Target, the bacteriophage HK97 gp10 tail component (possibly just one domain of it): MTDCAKVFETALAAGNAALEAAKPTPMTVVGGGERYFVSEGACGFAWVAFKGNTKFGRWAKKVGVARAAYPTGMQYWVSQGGQSVDRKEAFARAFAAVLNSNGIEAYANYRMD

Starting antibody Fv: VH: QVQLVQSGAEVKKPGSSVKVSCKASGGTFKSYDISWVRQAPGQGLEWMGWIFIFDGMTNYAQKFQGRVIITADESSNTAYMELNSLKSEDTAVYYCAKWEAVDDDDDPSDVSEVREIWGQGTMVTVSS VL: DIVLTQTPLSLPVSLGDQASISCRSSQSLSSSYGINFLHWYLQKPGQSPKLLIYKASDRASGVPDRFSGSGSGTDFTLKISRVEAEDLGVYFCSQSLNFPSITFGAGTKLELK

The site spanned strand residues F45, W47, A49, F50, Q75, W77, Y107 and N109, helix residues R58 and K61, and loop residues K51, N53, E105 and R67 through T72. Target residues carry no prefix here, while H: and L: mark the antibody's heavy and light chains, each numbered sequentially rather than by an antibody scheme. Every structure and binding effect came from computation, and none was measured. The starting Fv, which could not be placed on the target with confidence, served as the first running best.

## Design 1: H:53 and L:37

H:I53V + L:F37L was predicted to reduce affinity. The first edit shortened a branched side chain in CDR-H2, and the second exchanged a CDR-L1 ring for an aliphatic group. Neither parent nor variant had a reliable pose, so contacts could not explain the loss. The starting Fv was retained.

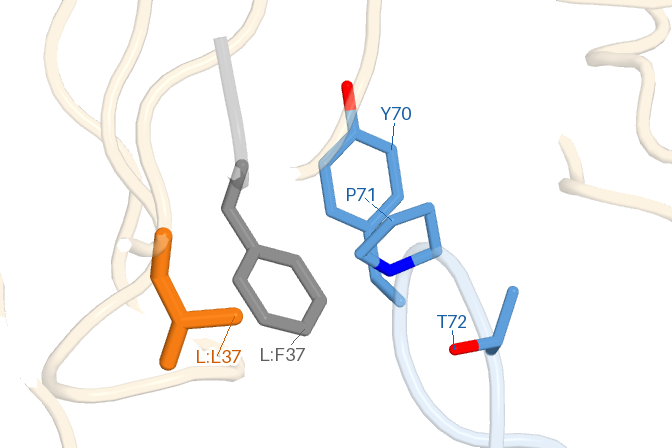
L:F37L near target Y70, P71 and T72, with the old side chain gray, the new one orange and the target's residues blue. Here and below, any dashes link polar atoms that lie close in one sampled model; only those that persist from model to model count as bonds in the text.

## Design 2: H:99 and H:100

Here H:W99L + H:E100L lowered predicted binding. Two leucines replaced a large aromatic and an acid at the start of CDR-H3. The placement remained uncertain, leaving no structural grounds for blaming either, and both edits were dropped.

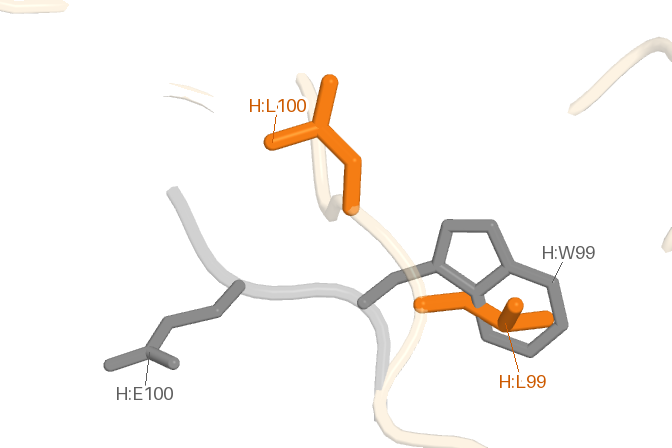
H:W99L + H:E100L, with the old binder laid onto the new pose and no target residue near enough to draw.

## Design 3: L:33

L:Y33F outperformed the running best in the prediction. Removing one hydroxyl from CDR-L1 gave a credible pose, with the phenyl ring against K51, E105 and Y107. The aliphatic stems of lysine and glutamate, together with a tyrosine ring, can make a fairly greasy surface, which plausibly suited a ring with no polar tip to accommodate. This became the running best.

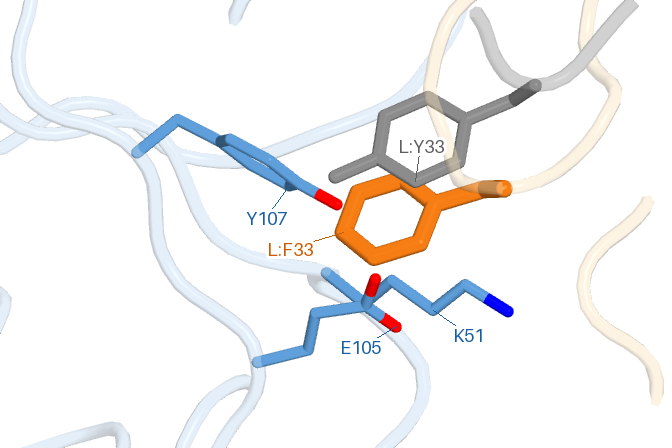
L:Y33F beside target K51, E105 and Y107.

## Design 4: H:52

Once H:F52I was introduced, the Fv became a much weaker predicted binder. The CDR-H2 phenylalanine had rested against R67, and with isoleucine the whole pose became uncertain. Arginine pairs well with an aromatic face, so losing that contact may have mattered in this background, though it did not establish that a ring was required. Design 3 stayed.

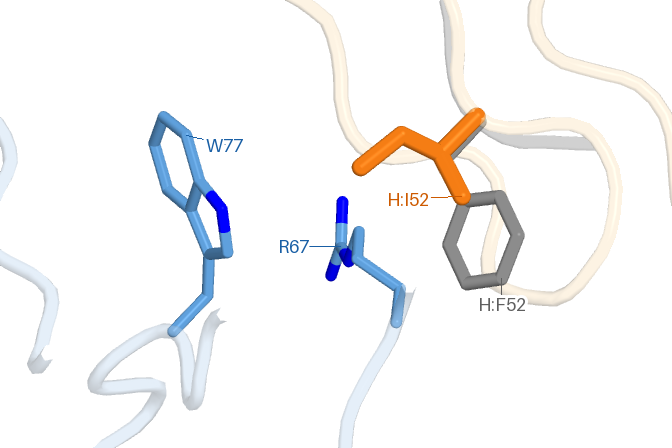
H:F52I near target R67 and W77, with the variant laid onto the earlier design's pose.

## Design 5: L:32 and L:99

According to the prediction, L:S32D + L:F99I bound far worse than the running best. L:S32 had touched Y107, while L:F99 in CDR-L3 had lain against A69 and Y70 and hydrogen-bonded to Q75 through its backbone. No dependable pose survived. Either a new charge near E105 or the loss of the ring could have been responsible, and neither edit was kept.

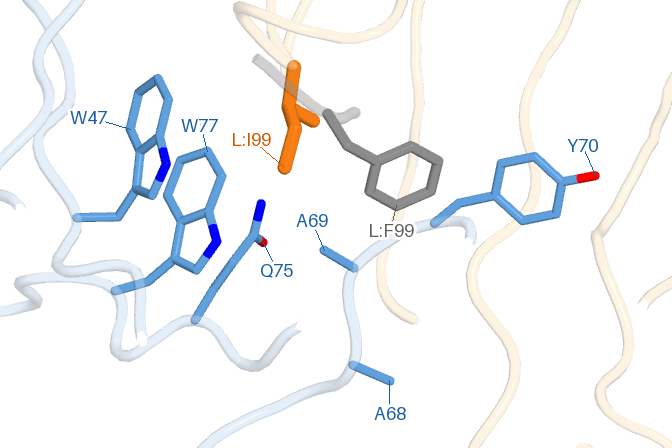
L:F99I among target W47, A68, A69, Y70, Q75 and W77, with the variant laid onto the earlier design's pose.

## Design 6: H:113 and L:32

After H:E113Y + L:S32N, the model showed a gain in affinity. H:113 in CDR-H3 made no lasting target contact as either residue, and L:N32 kept the serine's contact with Y107. Elsewhere, H:D106 gained a salt bridge to R58. Asparagine offered more hydrogen-bonding reach than serine without adding charge, but the gain could not be assigned to one edit. Both were carried forward.

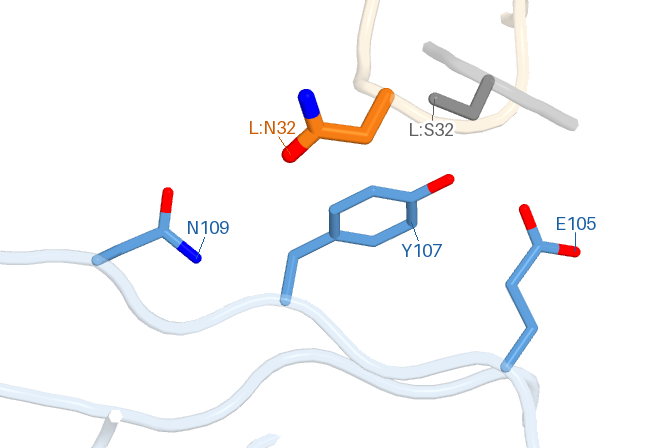
L:S32N beside target E105, Y107 and N109.

## Design 7: L:37

L:F37I was computed to enhance affinity. The phenylalanine had contacted both Y70 and P71, whereas isoleucine touched only P71. H:E116 now reached Y70, while L:S96 lost its packing there and the bridge between H:D106 and R58 disappeared. A smaller hydrophobe may have let the target loop settle more comfortably between the two chains. Leucine had been tried here only with another edit in the unplaced starting Fv, so it offered no clean comparison. This became the running best.

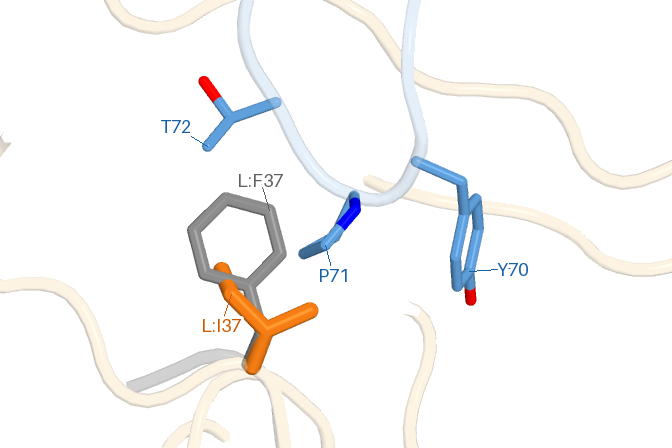
L:F37I beside target Y70, P71 and T72.

## Design 8: H:52 and H:103

Here H:F52V + H:D103G kept predicted binding about steady. Valine preserved the contact with R67. In CDR-H3, H:D103 had only grazed G52 and K61, and the glycine made a backbone hydrogen bond to K61. Meanwhile H:W50 lost R67 and L:Y54 lost P71, so gains and losses may have cancelled. A ring at H:52 was evidently dispensable in this setting, and the contacts did not explain why isoleucine had fared so differently earlier. Design 7 stayed.

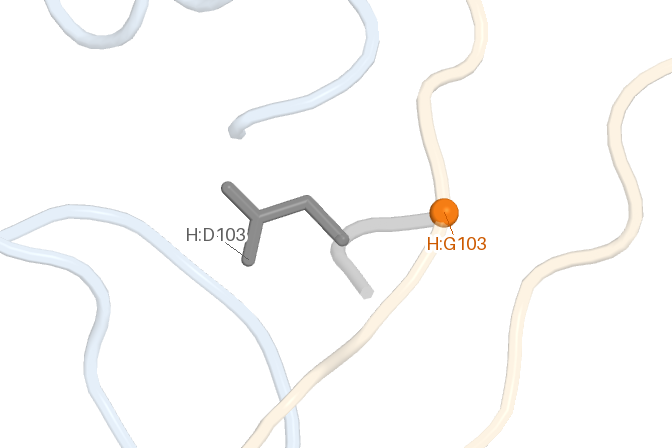
H:D103G, with the old binder laid onto the new pose and no target residue near enough to draw.

## Design 9: L:33

The reversion L:F33Y underperformed the running best in the prediction. By now the phenylalanine reached A49 and F50 as well as K51, E105 and Y107. Tyrosine gained a hydrogen bond to the E105 backbone but gave up A49 and F50. L:N32 also lost a hydrogen bond it had acquired with N109, and L:Y54 left P71, although H:M57 picked up W77. The hydroxyl seemed to hold the ring in a shallower position, at a cost its new bond did not repay. Phenylalanine was retained.

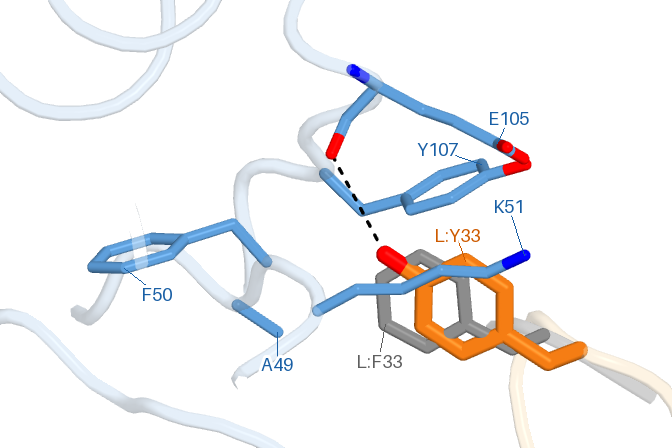
L:F33Y among target A49, F50, K51, E105 and Y107.

## Design 10: L:32 and L:33

With L:N32S + L:F33Y, the Fv became a far weaker binder in the model. These two residues had gripped the patch around Y107, with L:N32 bonded to N109, and reverting both left no trustworthy pose. Since tyrosine alone had done less damage, the asparagine appeared to make a contribution of its own. Design 7 remained the running best.

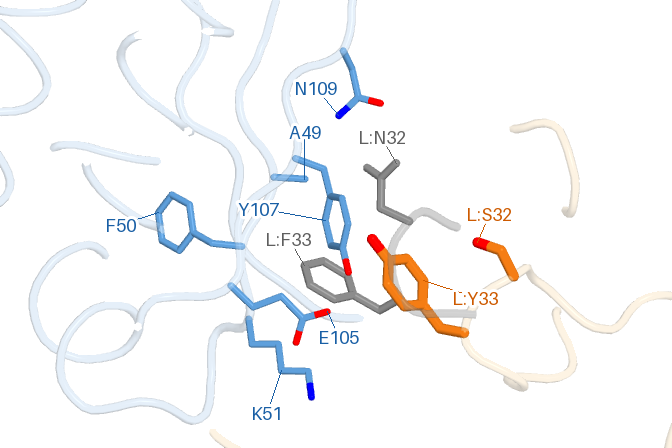
L:N32S + L:F33Y near target A49, F50, K51, E105, Y107 and N109.

## Design 11: H:103 and H:114

The H:D103G + H:V114F variant was predicted to bind worse than the running best. This time the glycine merely brushed K61. Phenylalanine contacted Y70 and P71 just as valine had, but H:A101 lost P71 and H:E116 lost Y70, while H:D106 gained N53. The larger ring may have crowded its CDR-H3 neighbours off the target loop, although the glycine's share was not isolated. Both edits were discarded.

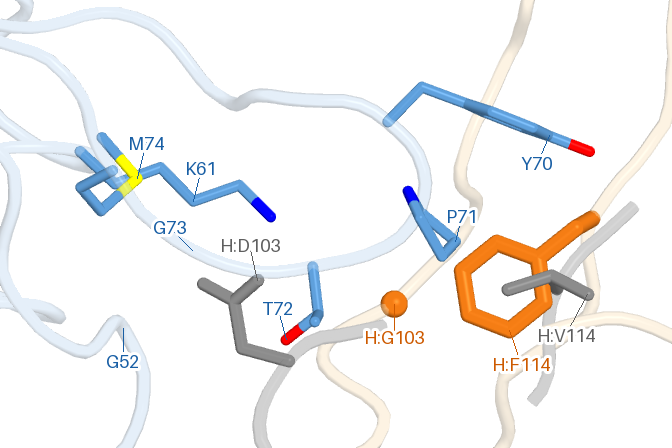
H:D103G + H:V114F with target G52, K61 and the stretch from Y70 to M74.

## Design 12: H:55 and H:104

H:D55I + H:D104E brought a computed loss in affinity. H:D55 in CDR-H2 had formed a salt bridge with R67, and isoleucine found no stable partner. H:104 stayed clear of the target with either acid. H:D33 took over the bridge and H:M57 gained W77, but H:E116 lost Y70 and L:Y54 lost P71. Pairing R67 with a different acid may have shifted the Fv at the expense of those loop contacts. Design 7 stayed.

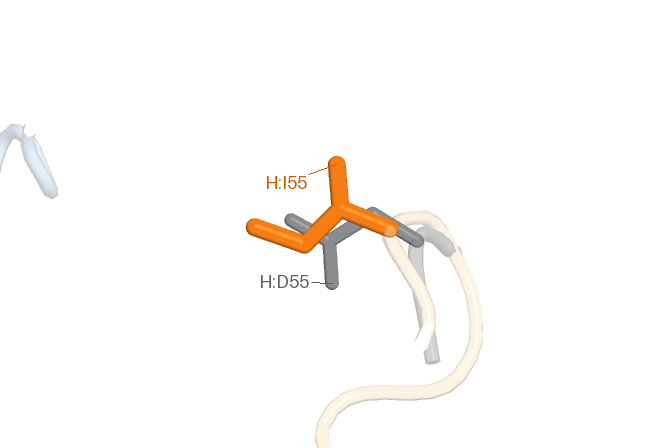
H:D55I, with the old binder laid onto the new pose and no target residue near enough to draw.

## Design 13: H:50 and L:31

H:W50M + L:S31N was predicted to enhance affinity. The CDR-H2 tryptophan had leaned on R67, whereas methionine made no persistent target contact, nor did L:31 in CDR-L1 before or after. L:H39 also lost its contact with Y70. The contacts therefore did not account for the gain; relief of crowding or a better-organised CDR-L1 were only possibilities. The pair was carried forward as the new running best.

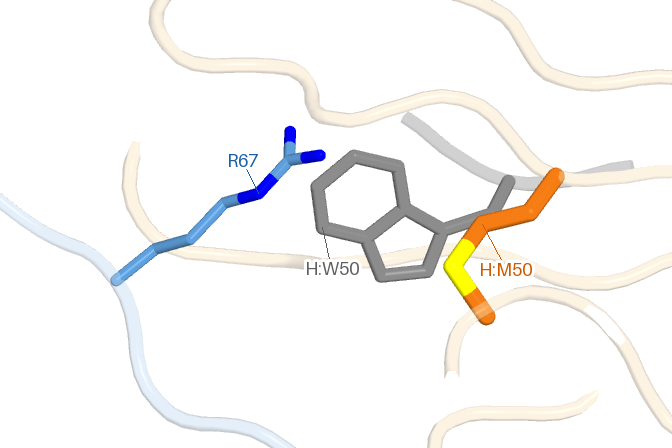
H:W50M beside target R67.

## Design 14: L:99

Here L:F99Y left predicted binding essentially unchanged. Tyrosine kept the packing against A69 and Y70 and the backbone hydrogen bond to Q75, and L:H39 regained Y70. Unlike L:33, this position seemed to have room for a hydroxyl, though it drew no clear benefit from one. Design 13 remained the running best.

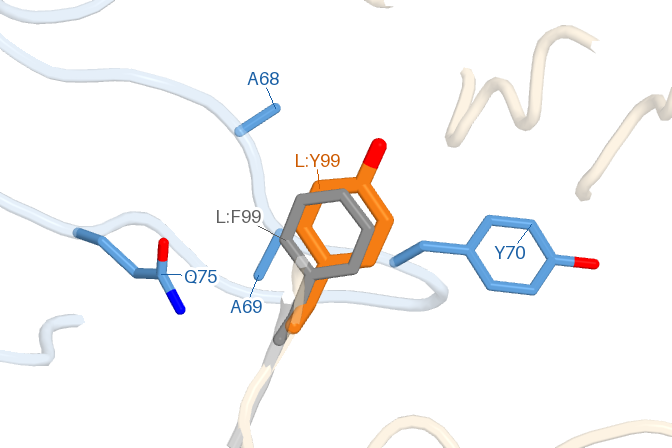
L:F99Y beside target A68, A69, Y70 and Q75.

## Design 15: H:116 and L:99

H:E116D + L:F99V fell far short of the running best in the prediction. H:E116 in CDR-H3 had both packed against Y70 and hydrogen-bonded to it; aspartate, one methylene shorter, did neither. Valine at L:99 lost A69, Y70 and Q75, making only glancing contact with W47, W77 and R111, and H:V114 lost P71. Two supports of Y70 went at once, so their costs could not be separated. Neither edit was kept.

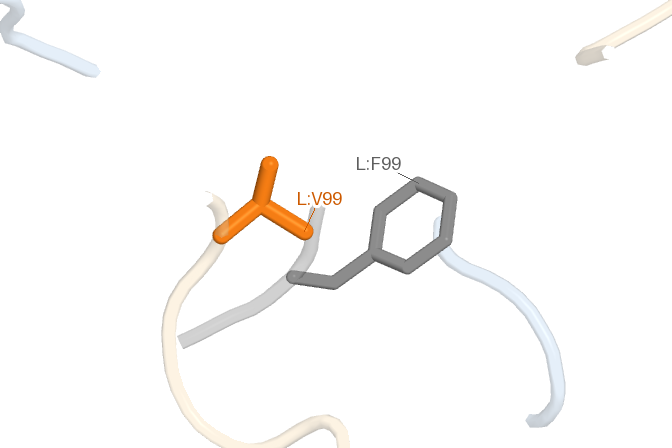
L:F99V, with the old binder laid onto the new pose and no target residue near enough to draw.

## Design 16: L:32 and L:33

Once L:N32S + L:F33Y was introduced into design 13, the Fv became a much weaker predicted binder. As in design 10, a pose that had included the N109 hydrogen bond and the ring's contacts with A49 and F50 gave way to an uncertain one. The edits at H:50 and L:31 had evidently not relieved the dependence on this CDR-L1 pair, and design 13 stayed.

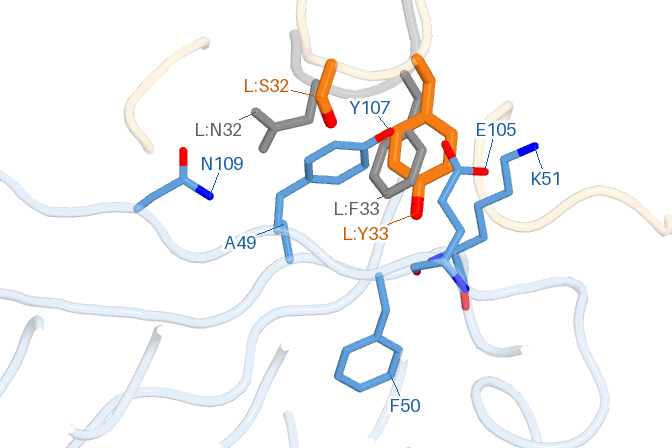
L:N32S + L:F33Y near target A49, F50, K51, E105, Y107 and N109, with the variant laid onto the earlier design's pose.

## Design 17: L:33

According to the prediction, L:F33L bound far worse than the running best. Phenylalanine had spanned A49, F50, K51, E105 and Y107, and with leucine the Fv could no longer be placed reliably. Hydrophobicity alone was apparently insufficient: taken with the tyrosine results, this suggested a patch suited to a flat ring without a polar tip. The edit was dropped.

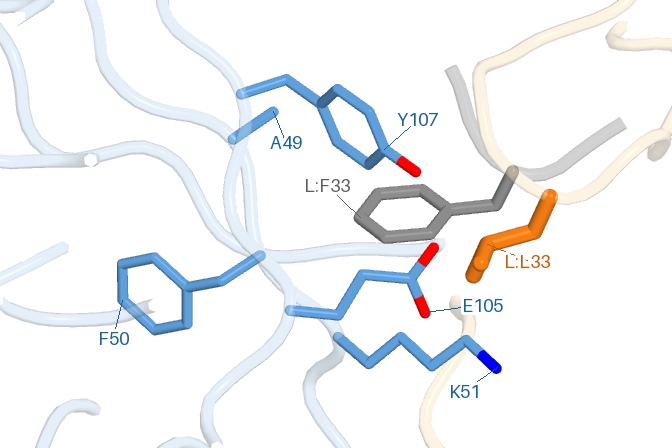
L:F33L near target A49, F50, K51, E105 and Y107, with the variant laid onto the earlier design's pose.

## What the target favored

Design 13 was the best overall, carrying H:W50M + H:E113Y + L:S31N + L:S32N + L:Y33F + L:F37I. It had a confidently modelled interface and was predicted to bind far better than the start.

Final Fv: VH: QVQLVQSGAEVKKPGSSVKVSCKASGGTFKSYDISWVRQAPGQGLEWMGMIFIFDGMTNYAQKFQGRVIITADESSNTAYMELNSLKSEDTAVYYCAKWEAVDDDDDPSDVSYVREIWGQGTMVTVSS VL: DIVLTQTPLSLPVSLGDQASISCRSSQSLSNNFGINILHWYLQKPGQSPKLLIYKASDRASGVPDRFSGSGSGTDFTLKISRVEAEDLGVYFCSQSLNFPSITFGAGTKLELK

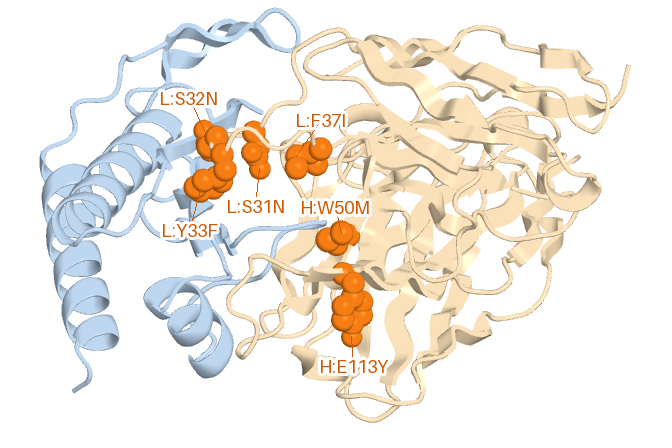
The final complex, with the target pale blue, the binder pale orange and side chains that differ from the start shown as orange spheres.

The predictions most clearly favored phenylalanine at L:33, seated against A49, F50, K51, E105 and Y107. Beside it they favored asparagine at L:32, touching Y107 and hydrogen-bonding to N109.

The other focus was the target loop around Y70 and P71, held by both chains. It favored isoleucine over phenylalanine at L:37 and accepted either phenylalanine or tyrosine at L:99. Evidence from paired edits also pointed to a compact valine at H:114 and the reach of glutamate at H:116. H:W99, L:H39, L:K55 and L:S96 completed that grip. Around the edges, H:F52 and H:M57 met R67, H:M57 and L:P100 met W77, L:N98 met W47, and H:D110 hydrogen-bonded to N53.

The predictions argued against tyrosine or leucine at L:33 and, less cleanly, against serine or aspartate at L:32, branched aliphatics at L:99 and removing the acid at H:55. Above all, they disfavored trading away close packing at L:33 or around Y70, even when a new hydrogen bond or salt bridge came in exchange.